Mutating a nanobody against a barstar-domain protein

The target is an Acetobacteraceae protein, or possibly one domain of it, related to barstar, the inhibitor of the ribonuclease barnase.

Target sequence: MPLTLVVHDLDMPGTATSPDALRAFHDAIWELAPTHWHVSSCSVLLNTSVSPTYLRDVLVRALGRAGGTPGLMLVTRVSDNAAWCGLPAEGEQWLRATVE

Starting nanobody: QVQLQESGGGLVQAGGSLRLSCAASGSVSPDADYGWYRQAPGKQRELLASITSDGRTDYADSVKDRFTISRDNAKNTVYLQINSLKPEDTAVYYCNSRYATVGTPAKQYWGQGTQVTVSS

Predicted complex (target, then binder):
């Protein structure tokens, strides 16, 4: 199953994203990919087969139903040619099991 | 790893009540969210109620005036009070635990389920 990265600004300091909108965003991620990892407060890796376009549309729509909108959102596939450093051990294990 | 064990199901007459319990054991996070689902034969599993670590609750429209979710963090136990039971409520009831935070992969666990049977 492909790995997809979402980069966003919803939880950046100084943003106006409401708790309800963040909840709707997180709920949509659970529906689309129960296997996921918030690598940072503004990025999430999802194990999902839906297209990046479909994923973006679902996430933006979920935010919209809760009165929110992203300032930015980037959704892209992660290829098997990924590299990393500084990850916690559990995250590295998860990434190796998911990419490989 | 978290194990979830449901209890409190059984046979009850229409109009009756049951209290379902879900005991969580293992590496339980106090920040986990919990949900109750049910699945009747031939039907899709449906979410009935959820409760966050800080006590926020949500209910499906079909049950919100009859069902109440609660949690006891000291006991790592989540409850579903199910009142005014109807034959249509007959199903296997499942407990679900979800935990996602920055820095660790998301974790989801399911219980084995408890049968609720409502006789007319």
């Amino acid at each position: 199953m492909p790995l997809t990265l979402v980069v966003h600004d919803l939880d950046m300091p100084g943003t106006a994203t409401s708790p309800d909108a963040l909840r709707a965003f997180h709920d949509a991620i659970w529906e689309l990919a129960p296997t996921h990892w918030h690598v940072s407060s503004c990025s999430v890796l999802l194990n999902t087969s839906v297209s990046p376009t479909y994923l973006r549309d679902v996430l933006v729509r979920a935010l919209g139903r809760a009165g929110g909108t992203p300032g930015l959102m980037l959704v892209t596939r992660v290829s098997d040619n990924a590299a990393w450093c500084g990850l916690p051990a559990e995250g590295e294990q998860w990434l190796r099991a998911t990419v490989e | 790893q978290v194990q979830l064990q449901e209890s409190g199901g059984g046979l009850v007459q229409a109009g009756g009540s049951l209290r379902l319990s879900c005991a969580a054991s293992g590496s339980v996070s106090p920040d986990a969210d919990y949900g109750w689902y049910r699945q009747a034969p031939g039907k899709q599993r449906e979410l009935l109620a959820s409760i966050t670590s800080d006590g926020r609750t949500d209910y499906a429209d079909s049950v919100k005036d009859r069902f109440t979710i609660s949690r006891d963090n000291a006991k790592n136990t989540v409850y579903l009070q199910i009142n005014s039971l109807k034959p249509e409520d007959t199903a296997v009831y499942y407990c679900n635990s979800r935990y996602a935070t920055v820095g660790t992969p998301a974790k989801q666990y399911w219980g084995q389920g408890t049968q609720v049977t409502v006789s007319s």

The target site combines a helical face (P19, D20, R23, D27, W30), a strand (H36 to S40), and a patch around P88, E90, G91 and W94. The nanobody initially engages it mostly through CDR3. All structures and binding changes here come from computation, not experiment.

Numbering runs sequentially along each chain rather than following an antibody scheme. Mutations are always in the binder, and each mutant is built from and compared with the working design, the best so far.

1. Is binding lost with R56→S + A100→S? Result: No, it is predicted to be preserved, and the working design stays. In CDR2, S56 gives up arginine's salt bridge to target D20. In CDR3, S100 still rests on target W30 and adds a hydrogen bond to H36. The changes may offset each other, or both may matter little.

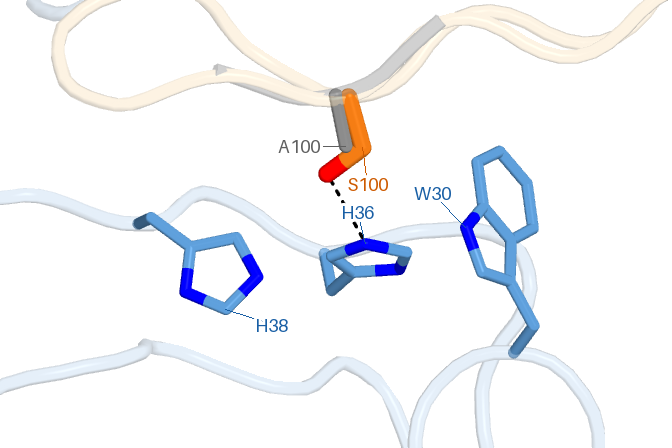
A100→S beside target W30, H36 and H38, with the old side chain gray, the new one orange and target residues blue. These views use one predicted model apiece and draw its polar contacts as dashes; a bond that most other predictions lack is treated as absent in the text.

2. Rank Y99→L + G103→S against the working design: which binds more strongly? Result: The mutant is predicted to be stronger and becomes the working design. Either residue at 99 only grazes target W30. S103 loses glycine's backbone hydrogen bonds to target W37 and H38 and lies lightly against P88, E90 and G91. Binder V102 takes over the bond to W37, and binder D58 gains a salt bridge to target R23, while binder A100 leaves W30 and V102 leaves target S41. This resettling may explain the gain, but neither mutation can be credited alone.

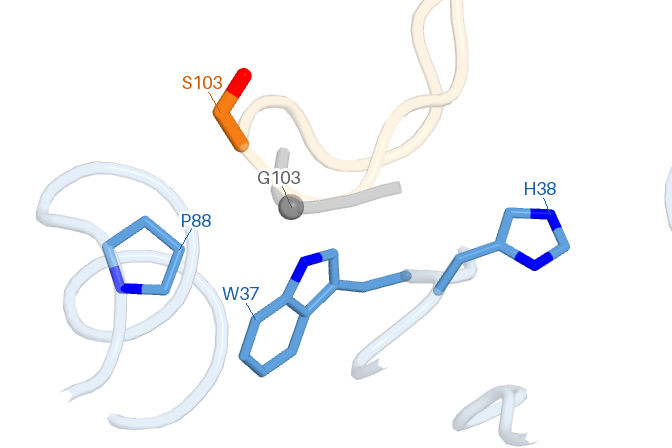
G103→S with target W37, H38 and P88.

3. What would you expect from R98→Y + V102→I? Result: Expect much weaker binding. No reliable pose emerges, so the new contacts are unknown. Binder R98 lay against target W30, while V102 bonded to W37 and touched S40. Exchanging a flexible cation for a rigid ring is the more drastic change and the likelier cause.

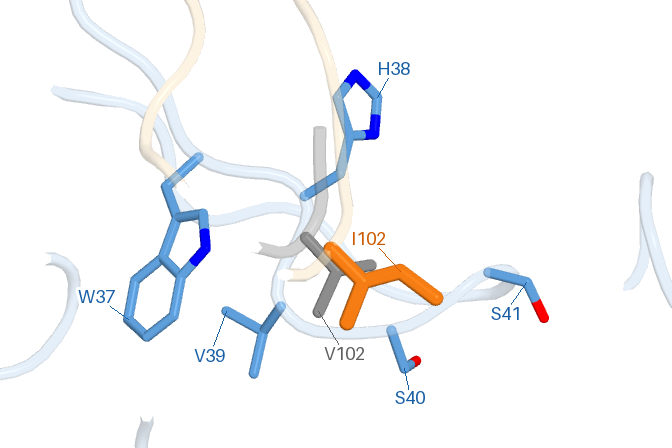
V102→I with target W37 through S41.

4. Would you expect S50→D + A106→G to loosen the binder's hold? Result: Yes, the predicted hold loosens greatly, with no dependable binding geometry. In CDR2, S50 hydrogen-bonded to target R23. Binder A106 sat against target W30 and H36, pairing backbones with H36. Glycine removes that methyl group and frees the backbone, though the new charge at 50 could also contribute.

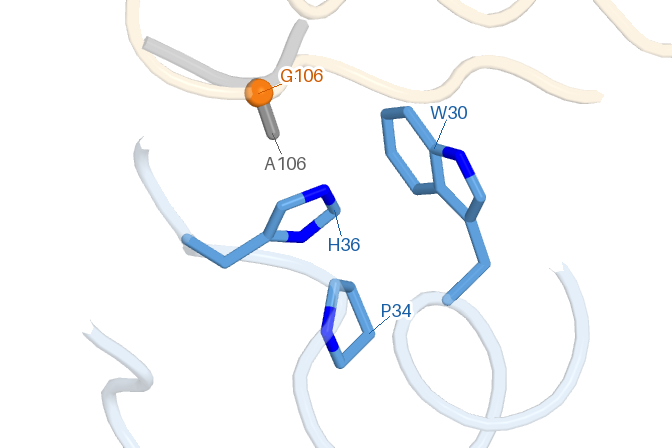
A106→G with target W30, P34 and H36.

5. Is the D58→Y + V102→I mutant worse at binding than the working design? Result: No, it is predicted to be better, and both mutations are carried forward. Y58 gives up the salt bridge but still lies against target R23, where an aromatic ring could favor a cation–π interaction. I102 keeps valine's contacts with target W37 and S40. Its acceptance here points to R98→Y as the problem in mutant 3.

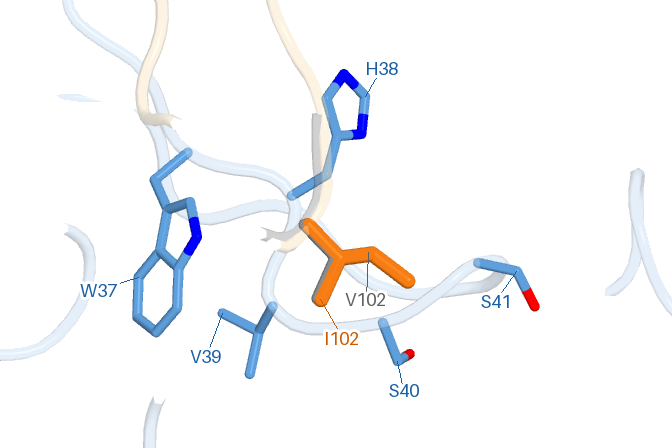
V102→I beside the target stretch from W37 to S41.

6. Predict the direction in which R98→M + T101→L shifts affinity. Result: Predicted affinity drops steeply, and the complex cannot be placed with confidence. In the working design, R98 now forms a salt bridge with target D27 as well as touching W30, whereas T101 only brushes target W37 and H38. Methionine is long but uncharged, so losing the bridge is a plausible cause.

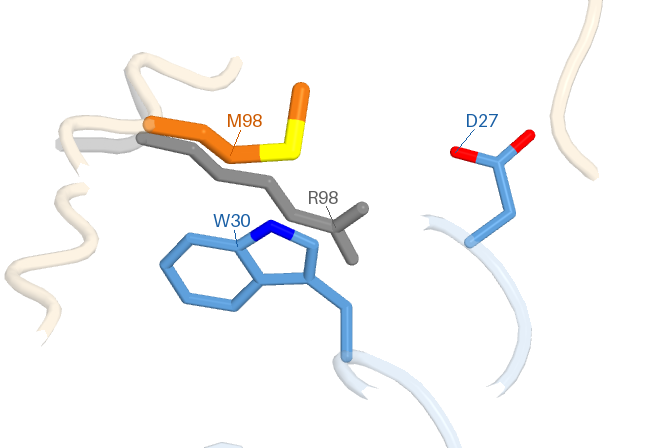
R98→M with target D27 and W30.

7. Is binding lost with Y58→D + A106→T? Result: Yes, predicted binding declines sharply, leaving no trustworthy pose. Position 58 loses the ring that met target R23, but earlier designs docked with aspartate there. That casts suspicion on T106, whose branched side chain may not fit alanine's place against target W30 and H36.

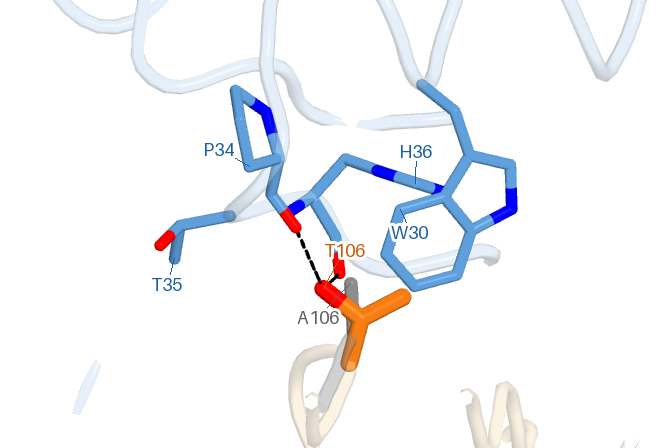
A106→T with target W30, P34, T35 and H36.

8. Which binds more strongly, S50→D + P105→H or the working design? Result: The working design, by a wide predicted margin. D50 turns a faint contact with target R23 into a salt bridge. However, binder P105 nestled among target W37, E90, G91 and W94, and histidine retains only W94. The lost fit probably outweighs the new charge pair.

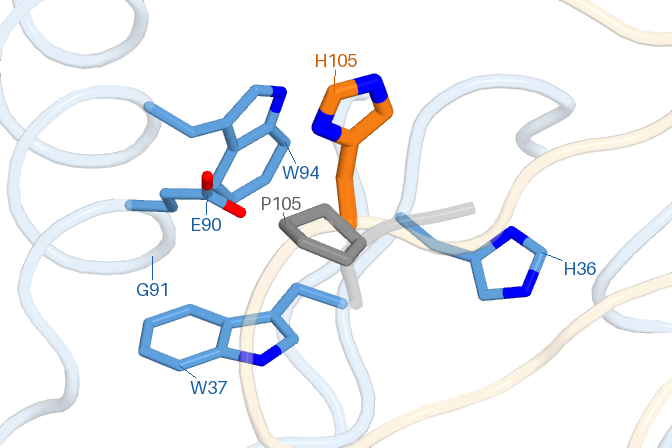
P105→H with target H36, W37, E90, G91 and W94.

9. What would you expect from I102→V + S103→I? Result: Expect roughly unchanged binding, so the working design stays. V102 makes the same contacts as isoleucine with target W37 and S40, and I103 leans on target P88 without evident benefit. This hints that Y58 supplied the gain in mutant 5, although I103 could be masking a loss.

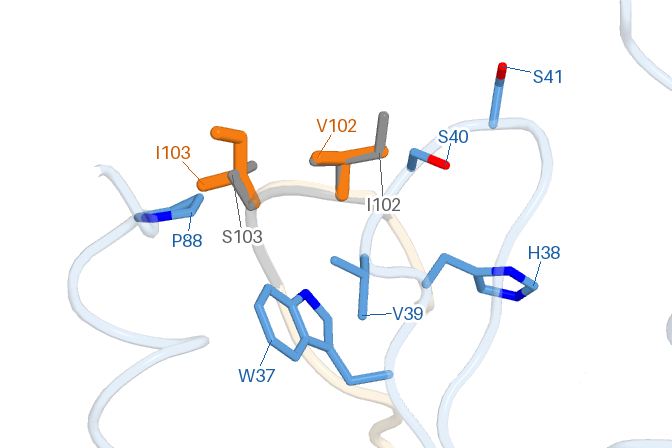
I102→V + S103→I with target W37 through S41 and P88.

10. Would you expect S103→G + P105→T to loosen the hold? Result: Yes, considerably, according to the prediction. G103 regains its backbone bonds to target W37 and H38, while binder I102 loses its bond to W37 and picks up target S41. T105 hydrogen-bonds to target E90 but abandons proline's packing against the tryptophans. Polar bonds seem a poor substitute for that nonpolar fit.

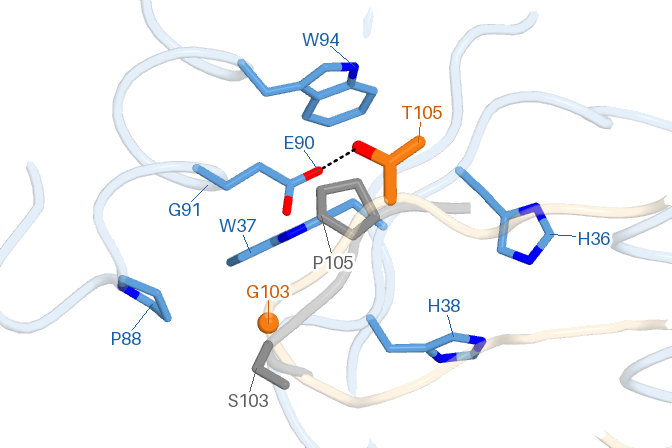
S103→G + P105→T with target H36 through H38, P88, E90, G91 and W94.

11. Is the R98→Y + A100→K mutant worse at binding? Result: Yes, it is predicted to be far worse, with no convincing docked structure. Tyrosine cannot form R98's salt bridge with target D27, and lysine adds length and charge where A100 rested on target W30. Either could hurt, but R98 has now been replaced repeatedly with the same outcome.

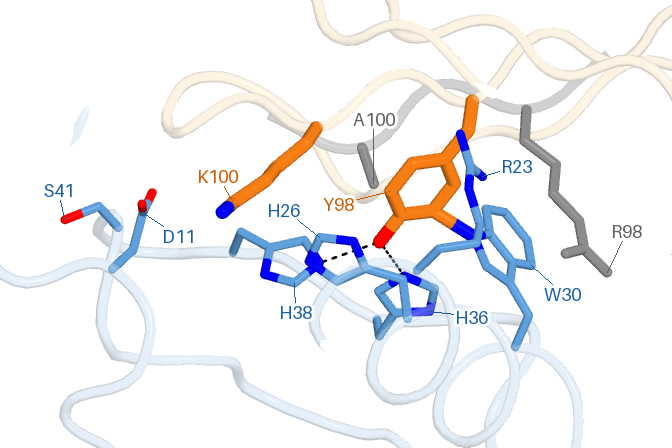
R98→Y + A100→K with nearby target residues including R23, H26, W30, H36 and H38.

12. Which way does R56→Y + T101→S shift affinity? Result: Neither way; predicted affinity is about level, and neither mutation is kept. Y56 preserves arginine's contact with target P19 and adds packing and a hydrogen bond to D20. S101, like threonine, hardly reaches target W37 and H38, and binder I102 gains contact with target V39. The extra contacts bring no evident advantage, suggesting that 56 and 101 are peripheral.

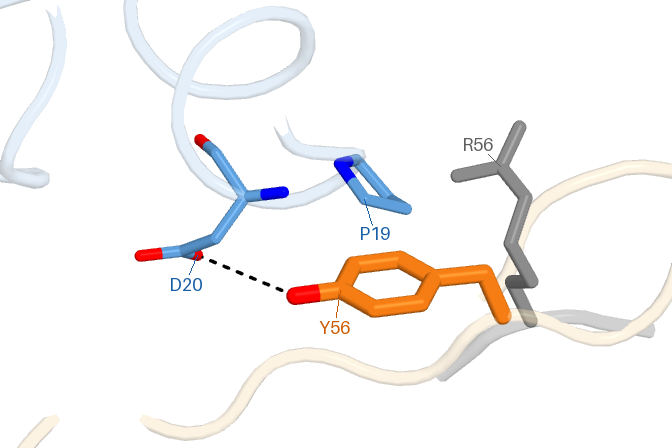
R56→Y with target P19 and D20.

13. Is binding lost with S103→N + P105→L? Result: Yes, predicted binding declines. N103 hydrogen-bonds to target W37 and H38 and touches P88, while binder I102 trades its W37 bond for contact with target S41. L105 keeps target W37, E90 and W94 but misses G91. Retaining much of proline's packing may be why the loss is milder than with histidine or threonine.

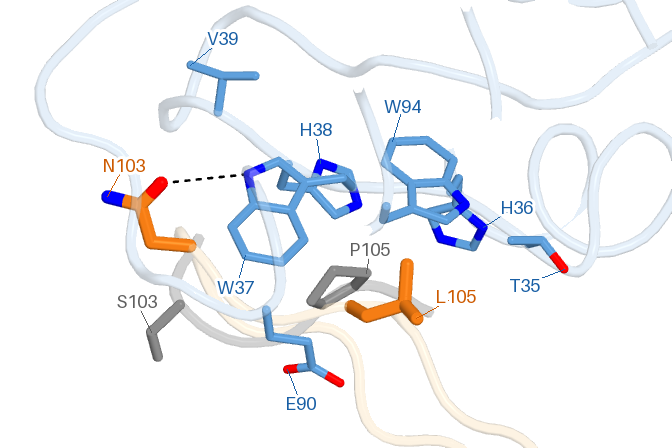
S103→N + P105→L with target T35 through V39, E90 and W94.

14. Rank I102→Q + P105→R against the working design. Result: The working design is predicted to bind much more strongly. Q102 preserves the contacts with target W37 and S40. R105 reaches only target W94, and binder K107 loses its salt bridge to target E90. Arginine is probably too long and polar for proline's niche, despite the acid nearby.

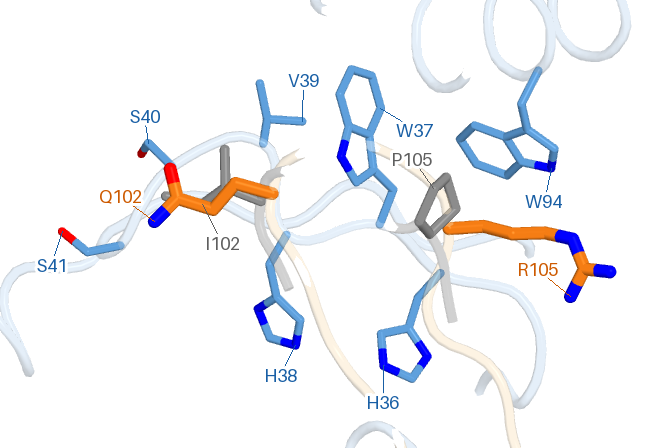
I102→Q + P105→R with target H36 through S41 and W94.

15. What would you expect from I102→G + S103→R? Result: Expect far weaker binding. G102 loses both the backbone bond to target W37 and the packing on S40. R103 rests on target P88 and binder T104 gains contact with target E90, apparently without compensating. A side chain at 102 may help hold the loop against the strand.

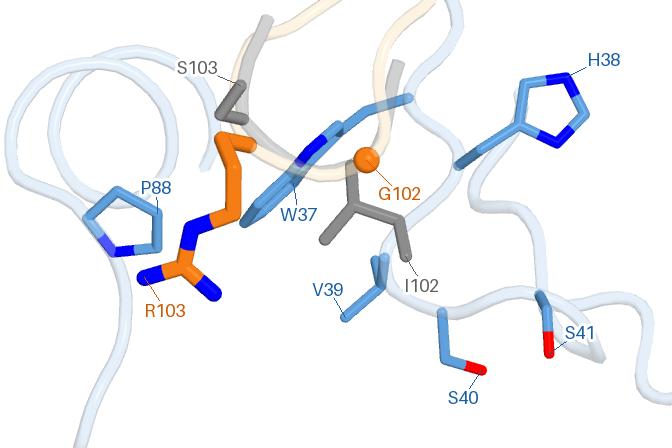
I102→G + S103→R with target W37 through S41 and P88.

16. Would you expect S50→F + Y58→D to loosen the hold? Result: Yes, the modelled hold is much looser. F50 presses on target R23, which serine scarcely reached, and D58 adds a salt bridge to it while staying in contact. These contacts do not explain the drop. Crowding at 50 or loss of the tyrosine ring could be responsible.

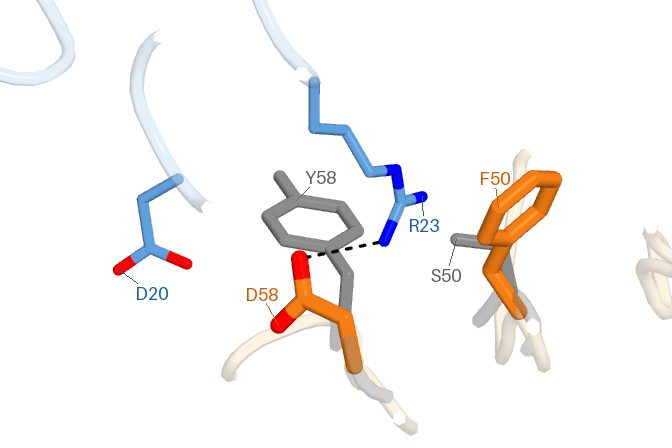
S50→F + Y58→D with target D20 and R23.

17. Is the Y58→F + P105→A mutant worse at binding? Result: Yes, much worse in the prediction. F58 lies on target R23 as tyrosine did. A105 still touches target W37 and W94 but loses E90 and G91. Proline's ring probably both fills this niche and stiffens the loop, though the missing hydroxyl at 58 could also matter.

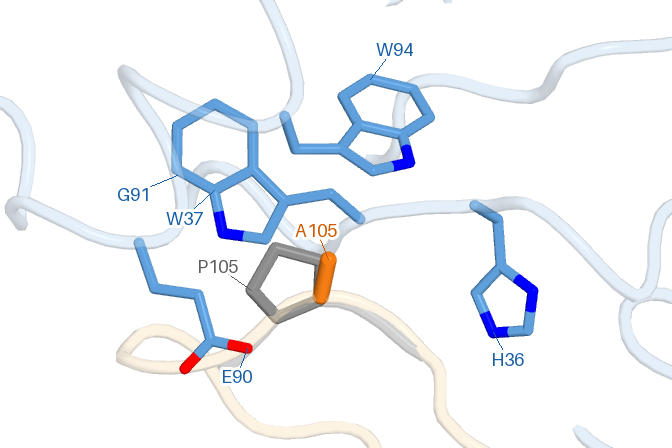
P105→A with target H36, W37, E90, G91 and W94.

The best design overall is mutant 5, carrying D58→Y + Y99→L + V102→I + G103→S. It is predicted to bind far better than the starting nanobody, with moderate confidence in its interface.

Final sequence: QVQLQESGGGLVQAGGSLRLSCAASGSVSPDADYGWYRQAPGKQRELLASITSDGRTYYADSVKDRFTISRDNAKNTVYLQINSLKPEDTAVYYCNSRLATISTPAKQYWGQGTQVTVSS

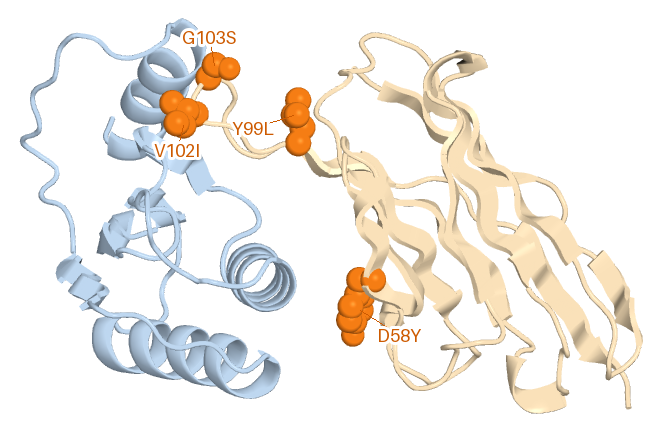
The whole final complex, with the target pale blue, the binder pale orange and side chains that differ from the start shown as orange spheres.

Because the mutations came in pairs, preferences at single positions are inferences. The predictions favor a CDR3 with proline at 105 between target W37 and W94, arginine at 98 meeting target D27 and W30, and a small alanine at 106 against target W30 and H36. They also favor isoleucine or valine at 102 along the target strand, and tyrosine at CDR2 position 58 against target R23. Binder T104 and K107 add polar contacts to target E90, while A100 and Q108 help cover target W30. Binder positions 56, 101 and 103 appear more forgiving.

The predictions argue against replacing binder P105 or R98, putting glycine at 102 or 106, branching at 106, or exchanging S50 for aspartate or phenylalanine. Extra salt bridges and hydrogen bonds do not rescue predicted binding when the close fit against the target's tryptophans is lost.